# Mutating a nanobody against an Aerococcaceae redoxin

The starting design was a 126-residue nanobody directed at a redoxin family protein from Aerococcaceae. All structures and binding outcomes here were computed, not measured.

Target sequence, possibly one domain of the protein: MTSEKMNQGELAPDFNLPDIDGNMYKLSDQKGKKVYIKYWASWCPICLAGLSEIDELSKTSEDYEIVTVVSPGHNGEKNKEDFIKWFKSLNYKNMKVLVDESGKFIEDYGIRSTPTNVIVGSDGVLVKVAPGQLNKETLDQIYKEVQ

Starting design: EVQLVESGGGLVQPGGSLRLSCAASGRSLSSYVTAWYRQAPGKGRELVAGIISPEGTYYADSVKGRFTISRDNAKNTLYLQMNSLRPEDTAVYYCVAIRFVKLGGVYYISINDFYWGQGTLVTVSS

Predicted starting complex, target first:
Amino acid sequence: MTSEKMNQGELAPDFNLPDIDGNMYKLSDQKGKKVYIKYWASWCPICLAGLSEIDELSKTSEDYEIVTVVSPGHNGEKNKEDFIKWFKSLNYKNMKVLVDESGKFIEDYGIRSTPTNVIVGSDGVLVKVAPGQLNKETLDQIYKEVQ
Amino acid sequence: EVQLVESGGGLVQPGGSLRLSCAASGRSLSSYVTAWYRQAPGKGRELVAGIISPEGTYYADSVKGRFTISRDNAKNTLYLQMNSLRPEDTAVYYCVAIRFVKLGGVYYISINDFYWGQGTLVTVSS
Repeated sequence: MTSEKMNQGELAPDFNLPDIDGNMYKLSDQKGKKVYIKYWASWCPICLAGLSEIDELSKTSEDYEIVTVVSPGHNGEKNKEDFIKWFKSLNYKNMKVLVDESGKFIEDYGIRSTPTNVIVGSDGVLVKVAPGQLNKETLDQIYKEVQ
Repeated sequence: EVQLVESGGGLVQPGGSLRLSCAASGRSLSSYVTAWYRQAPGKGRELVAGIISPEGTYYADSVKGRFTISRDNAKNTLYLQMNSLRPEDTAVYYCVAIRFVKLGGVYYISINDFYWGQGTLVTVSS
């Protein structure tokens, strides 16, 4: 008997967030794609040390879509205007940065540390929420097991 | 619990050099992610350089090749060597120690685990 179950877990909490240019990104619109979400902060040295790698991965990844999330005005992050100005000065070209101004992403995903990885399957299931900076090799390995 | 005292700031000409020091007491700096932040007049704080245990370092693009972060564990002191200084480097510089977690070969920090020094002013002007 063929199983119809893809990933174990509950559906990821939906969000509809603007990027730094105001373009909206809605998680539920990405059904059919595997999605990696990296939560980070401008005050987080571990996060900043990884920005060039996540930017390059955003350019080259074929097996999963990559987005990142920040929460201006929450947990010590710059306000929205200052964050956007600061981030644009870094001249990263490929990474997508979504702005969680309300702080709802922090609550919905239980964010307590940075960086935090949110692993979403192509079926929209929240497979994992895990702290720590992950490299490309580890992410690729995770996404081989994720449906 | 860790206490941090910065020194070495001052007035310097463009092209000059300064070495900032951050003496720590209470706890060993080797137990922390250690970093220098700066805040220029009218701007927010920015991370300048960090030692990300165990072997990683970070430098903001604006200071790469000019600034060097280092730590002397025997003296429990963090340093920032600043060479080829520019007027844009004018800021209050803060030493920060950040408690981190290592689990399964990865590093992360809790949002409330920052310990700040009082700051030292660096002015780069003719």

Numbering runs sequentially along each chain, without an antibody scheme.

In the starting model, binder V33, L47, I52 and I98 gathered around target P45, while binder Y58 lay against target L48 and A49 on the same helix. Binder Y37, I109, I111 and F114 surrounded target W43. CDR3 residues 106 to 109 ran along target R112–T114 and P131–Q133, with backbone hydrogen bonds from binder Y107 to target Q133 and from binder I109 to target T114.

## 1. Y107L

For the Y107L variant, in CDR3, predicted binding was stronger than the starting design's. Tyrosine had rested against target I46. Leucine lost that contact in this model but kept the backbone hydrogen bond to target Q133. The contacts did not explain the gain, though a smaller hydrophobic side chain may have been easier to accommodate. This design became the running best.

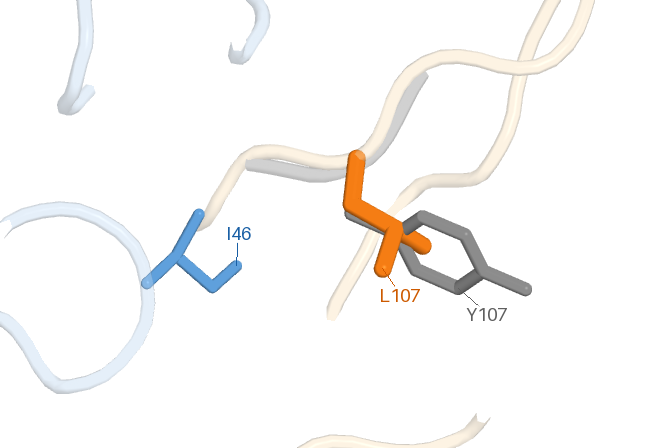
Y107L beside target I46, with the old side chain in gray, the new one in orange and the target's residues in blue. The close-ups each come from a single predicted structure, whose polar contacts are dashed; a bond that most other predictions lack is treated as absent in the text.

## 2. Y108T

Engineered into the running best, the CDR3 mutation Y108T tightened modelled binding. Tyrosine had lain across target S113, P131 and G132. Threonine still met S113 and P131, and added hydrogen bonds to S113 and the backbone of target T114 and P115. Its short reach probably placed a hydroxyl where this loop offered polar partners.

Elsewhere, binder Y58, L103 and I109 picked up target A49, P131 and I46, respectively, while binder I111 let go of target R112. Y108T was carried forward.

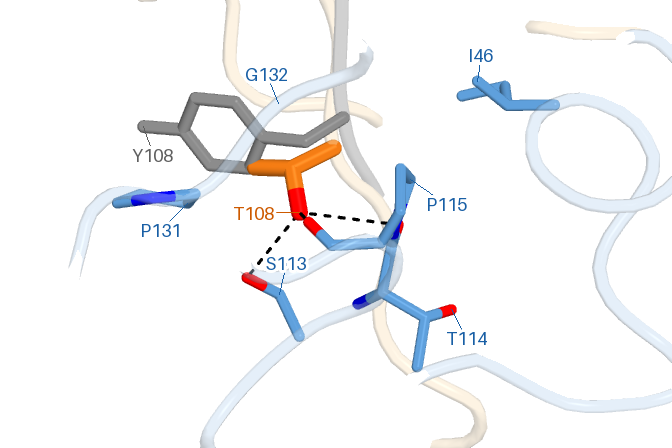
Y108T among target I46, S113, T114, P115, P131 and G132.

## 3. V106G

The takeaway for V106G was that predicted binding improved greatly. This CDR3 valine had sat against target G132, whereas glycine only grazed G132 and Q133, so added contact was not the cause. Glycine allows backbone angles that valine resists and may have relieved strain or crowding in the loop. The mutation was kept.

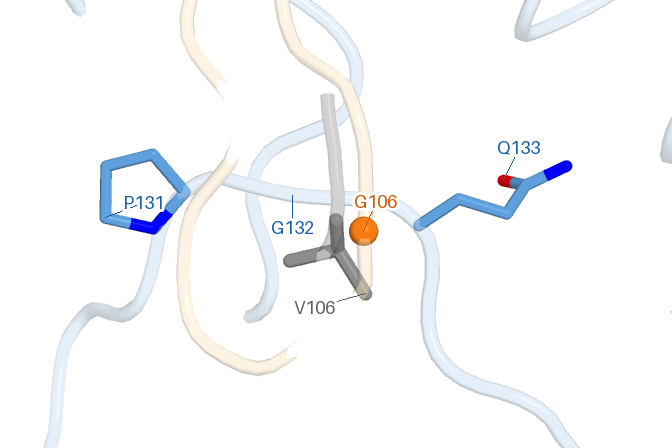
V106G near target P131, G132 and Q133.

## 4. G56L and L103V

For the variant with G56L and L103V, binding was expected to be stronger than the running best's. In CDR2, glycine 56 had made no consistent contact, and leucine now reached target A49. In CDR3, shortening residue 103 left it just brushing target P131, which it had previously leaned on. Binder T108 also gained contact with target G132.

Covering the alanine's methyl group was a plausible benefit, but neither mutation could be credited separately. Both were carried forward.

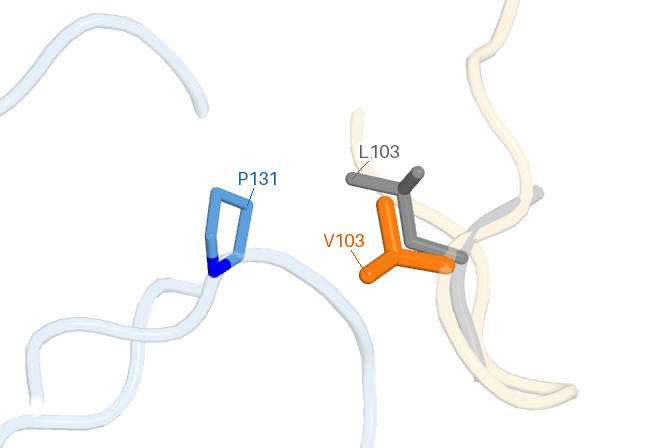
L103V beside target P131.

## 5. T108V

Introduced into the running best, T108V loosened predicted binding. Valine has nearly threonine's shape, with a methyl replacing the hydroxyl. It touched target S113, T114 and P131 but lost the hydrogen bonds to S113, T114 and P115, suggesting that the hydroxyl mattered. Binder L107 also lost target I46 and its bond to target Q133, and binder L56 slipped off target A49. Threonine stayed.

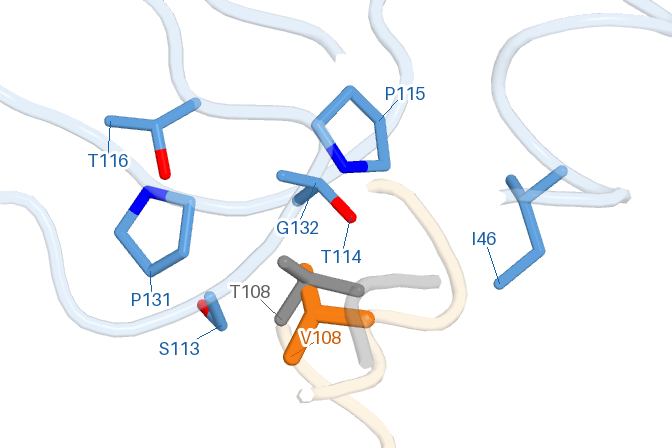
T108V with target I46, S113–T116, P131 and G132.

## 6. V33D

With V33D, computed binding deteriorated sharply. This CDR1 valine had been part of the hydrophobic cluster around target P45. The variant could not be placed reliably on the target, so its contacts were unknown. Burying a carboxylate against a proline ring would probably cost hydration with little in return. The mutation was dropped.

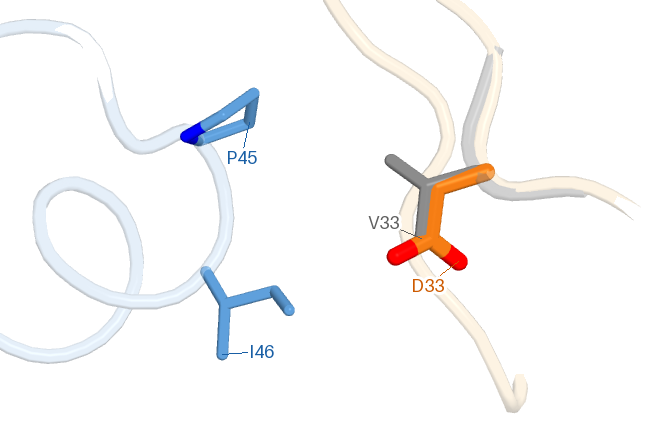
V33D laid onto the earlier design's pose, near target P45 and I46.

## 7. S110A and I111F

For the CDR3 pair S110A and I111F, modelled binding was weaker than the running best's. Residue 110 made only glancing contact as either serine or alanine. At binder position 111, isoleucine had contacted target W43, while phenylalanine also reached the target's Y39, N75, I111, R112 and T114.

Binder Y37 gained contact with target W43, but binder I109 lost target W43 and C44, and binder T108 lost target G132. The ring may have displaced useful neighbours, although the two mutations' effects could not be separated. Neither was kept.

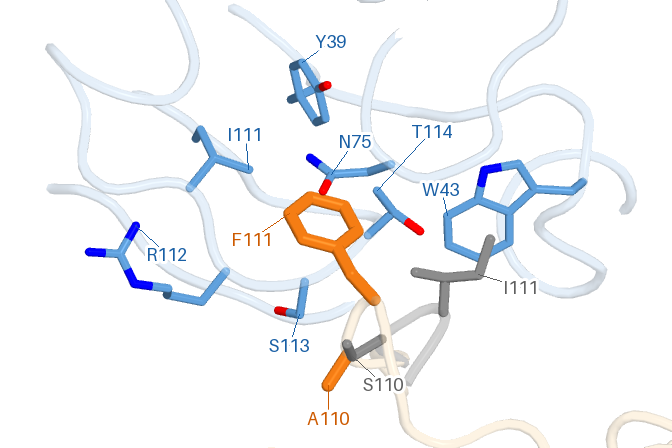
S110A and I111F among the target's Y39, W43, N75 and I111–T114.

## 8. L56I

Built into the running best, L56I roughly preserved predicted binding. Leucine had rested on target A49, and isoleucine only skimmed it. Close packing at this CDR2 position therefore seemed to matter little, at least between these similar side chains. The running best retained L56.

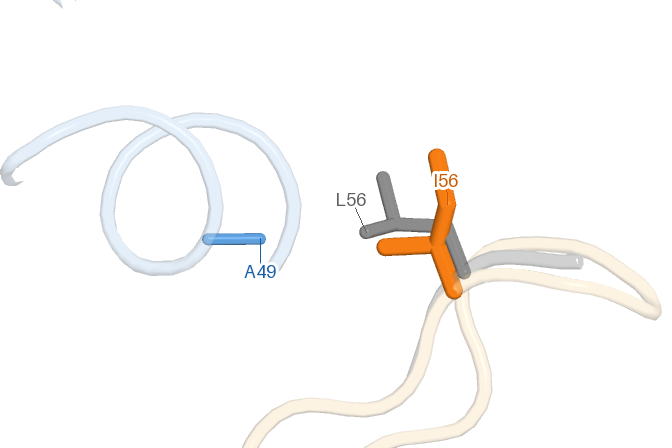
L56I beside target A49.

## 9. T108D

The result for T108D was a steep fall in expected binding. Threonine had hydrogen-bonded to target S113–P115, but the aspartate variant gave no trustworthy binding geometry for comparison. A carboxylate cannot donate a hydrogen bond as a hydroxyl can, and is costly to bury, so polarity alone was apparently not enough. The design was set aside.

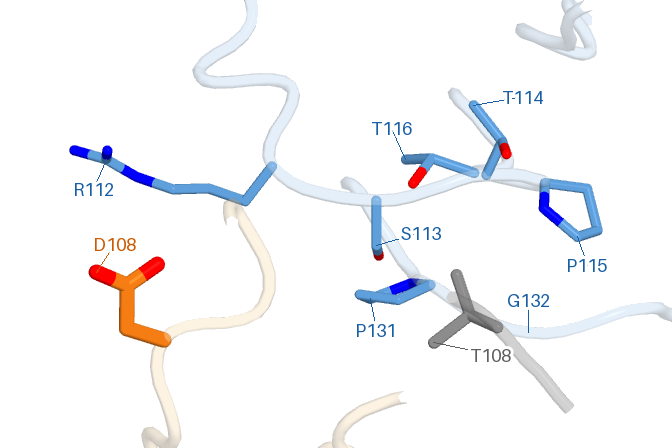
T108D laid onto the earlier design's pose, with target R112–T116, P131 and G132.

## 10. I109Y

For the I109Y variant, predicted binding was far weaker than the running best's. This CDR3 isoleucine had nestled against target W43, C44 and I46. Tyrosine kept C44, I46 and the backbone bond to target T114, traded W43 for target P45, and added a hydrogen bond to the I46 backbone. Meanwhile, binder L107 lost target I46. The new bond apparently could not repay the disruption of a snug aliphatic fit. Isoleucine stayed.

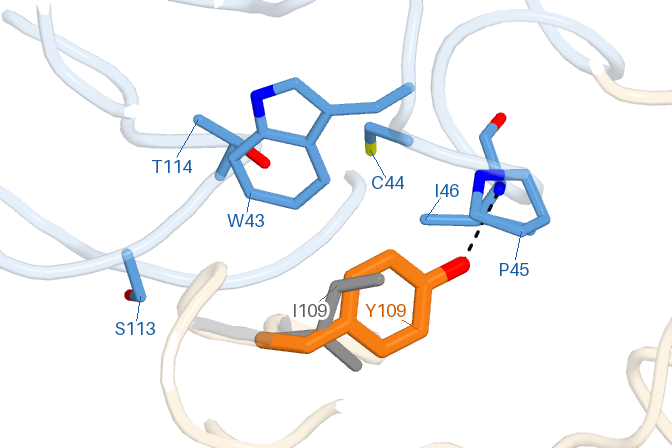
I109Y among target W43–I46, S113 and T114.

## 11. F114L

Engineered into the running best, F114L greatly loosened modelled binding. Both side chains at this CDR3 position contacted target W43, and the only loss elsewhere was between binder T108 and target G132. Those changes hardly accounted for so large a drop. A flat aromatic ring may have complemented the tryptophan better than leucine could. F114 was retained.

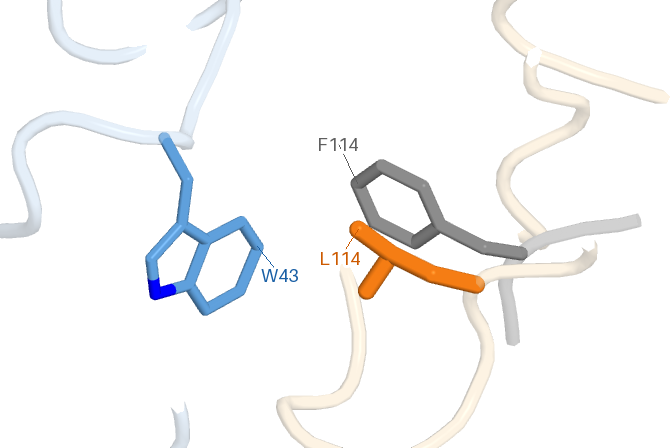
F114L beside target W43.

## 12. I111L

The takeaway for binder I111L was that predicted binding deteriorated severely. Leucine kept isoleucine's contact with target W43, added target N75, R112 and S113, and formed a backbone hydrogen bond with R112. These contacts did not explain the outcome. Isoleucine's branching next to the backbone may have supported a favorable CDR3 shape, something the earlier phenylalanine also lacked. The mutation was dropped.

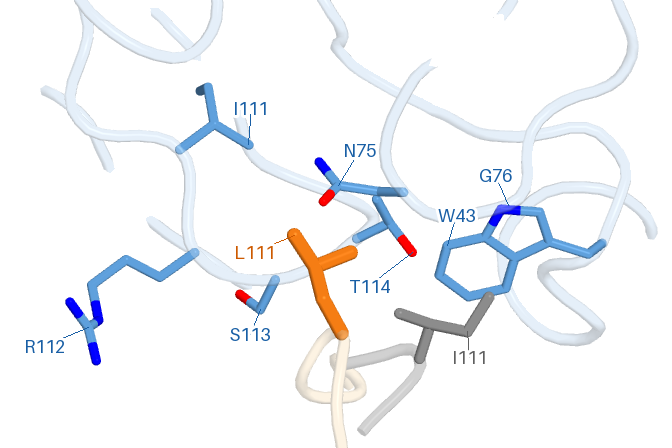
Binder I111L among the target's W43, N75, G76 and I111–T114.

## 13. S110W

For the S110W variant, computed binding was much weaker than the running best's. Serine had lightly brushed target W43, R112 and S113, whereas tryptophan settled against R112. Binder Y37 gained contact with target W43, and binder I111 with the target's N75 and I111, while binder T108 lost target G132. The cause was unclear from the contacts, but the bulky ring may have distorted this stretch of CDR3. Serine stayed.

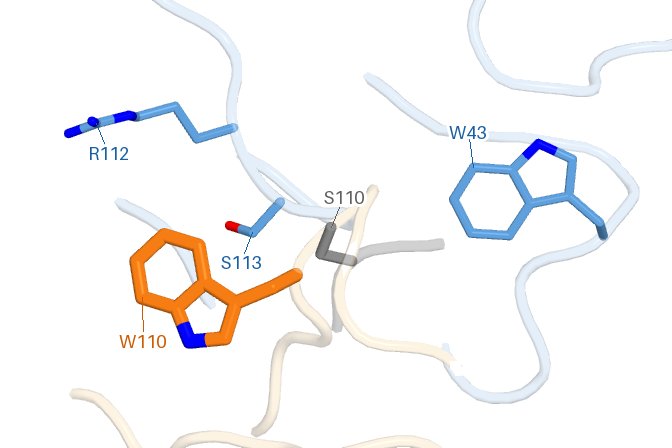
S110W near target W43, R112 and S113.

## 14. T108L

Placed in the running best, T108L loosened predicted binding by a wide margin. Like valine, leucine touched target S113, T114 and P131 without threonine's hydrogen bonds, and the backbone bond between binder L107 and target Q133 again disappeared. Extra bulk probably compounded the missing hydroxyl. The running best was unchanged.

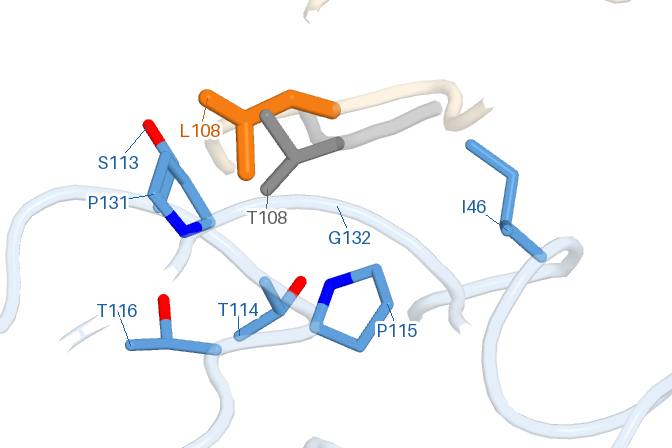
T108L with target I46, S113–T116, P131 and G132.

## 15. L107S

With L107S, expected binding deteriorated. In the running best's model, leucine now lay against target I46. Serine kept the backbone bond to target Q133 but gave up I46, and binder T108 lost target G132. A small polar side chain was presumably a poor partner for the target's isoleucine. Leucine was retained.

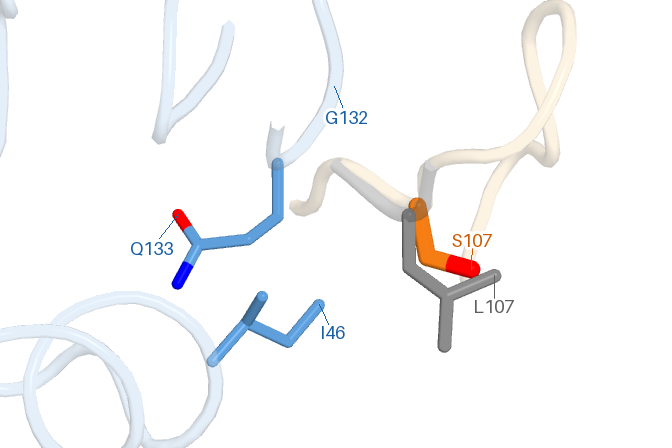
L107S near target I46, G132 and Q133.

## 16. Y58F and L107V

For the variant with Y58F and L107V, predicted binding was far weaker than the running best's. Binder F58, in CDR2, still met target L48 and A49, and binder V107 kept both target I46 and the bond to target Q133. Only the contact between binder T108 and target G132 vanished, leaving the size of the drop unexplained. The missing hydroxyl at 58, the shorter side chain at 107, or both could have been responsible. Neither mutation was kept.

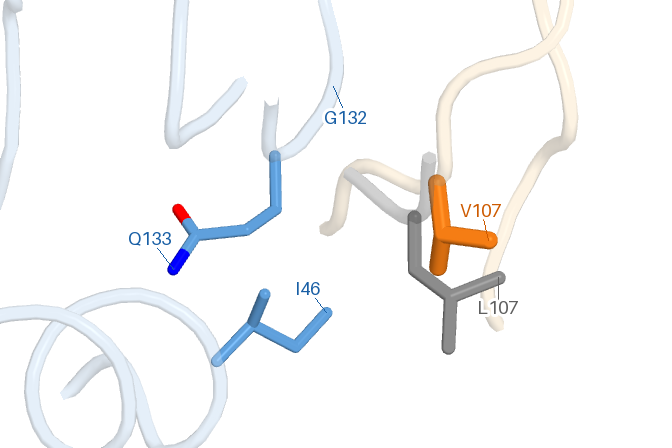
L107V near target I46, G132 and Q133.

## The final design

Design 4 was the overall best. It carried G56L, L103V, V106G, Y107L and Y108T, had a confidently modelled interface, and was predicted to bind far better than the starting design.

Final sequence: EVQLVESGGGLVQPGGSLRLSCAASGRSLSSYVTAWYRQAPGKGRELVAGIISPELTYYADSVKGRFTISRDNAKNTLYLQMNSLRPEDTAVYYCVAIRFVKVGGGLTISINDFYWGQGTLVTVSS

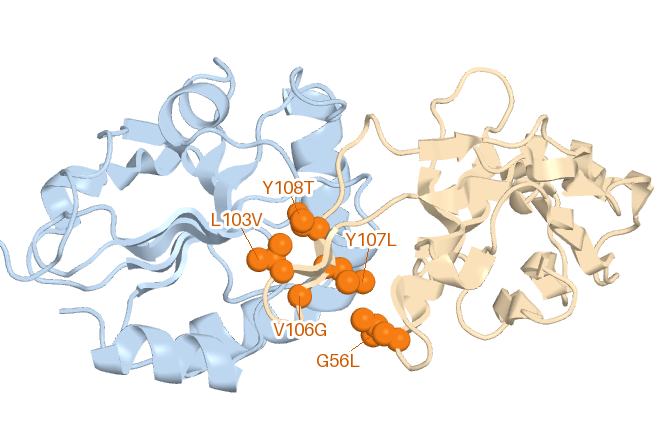
The whole final complex, with the target in pale blue, the binder in pale orange and side chains that differ from the start as orange spheres.

## What this target wants from a binder

The predictions favored closely fitted hydrophobic side chains over target W43–A49. Binder V33, L47, I52 and I98 enclosed target P45, while binder L56 and Y58 covered target A49. Around target W43, the preferred binder residues were isoleucine at 109 and 111 and aromatic phenylalanine at 114.

Along the target's loops, the predictions favored a small hydroxyl-bearing residue, threonine, at binder 108, bonded to target S113–P115. It was flanked by backbone bonds from binder L107 and I109 to target Q133 and T114. Glycine at binder 106, leucine at 107 and serine at 110 fared best among the residues tried.

The predictions disfavored aspartate at binder 33 or 108, purely hydrophobic replacements at 108, serine at 107, leucine at 111 or 114, and large rings at 109 or 110. Additional contacts were no guarantee of stronger predicted binding, and every single mutation that improved it made a CDR3 side chain smaller.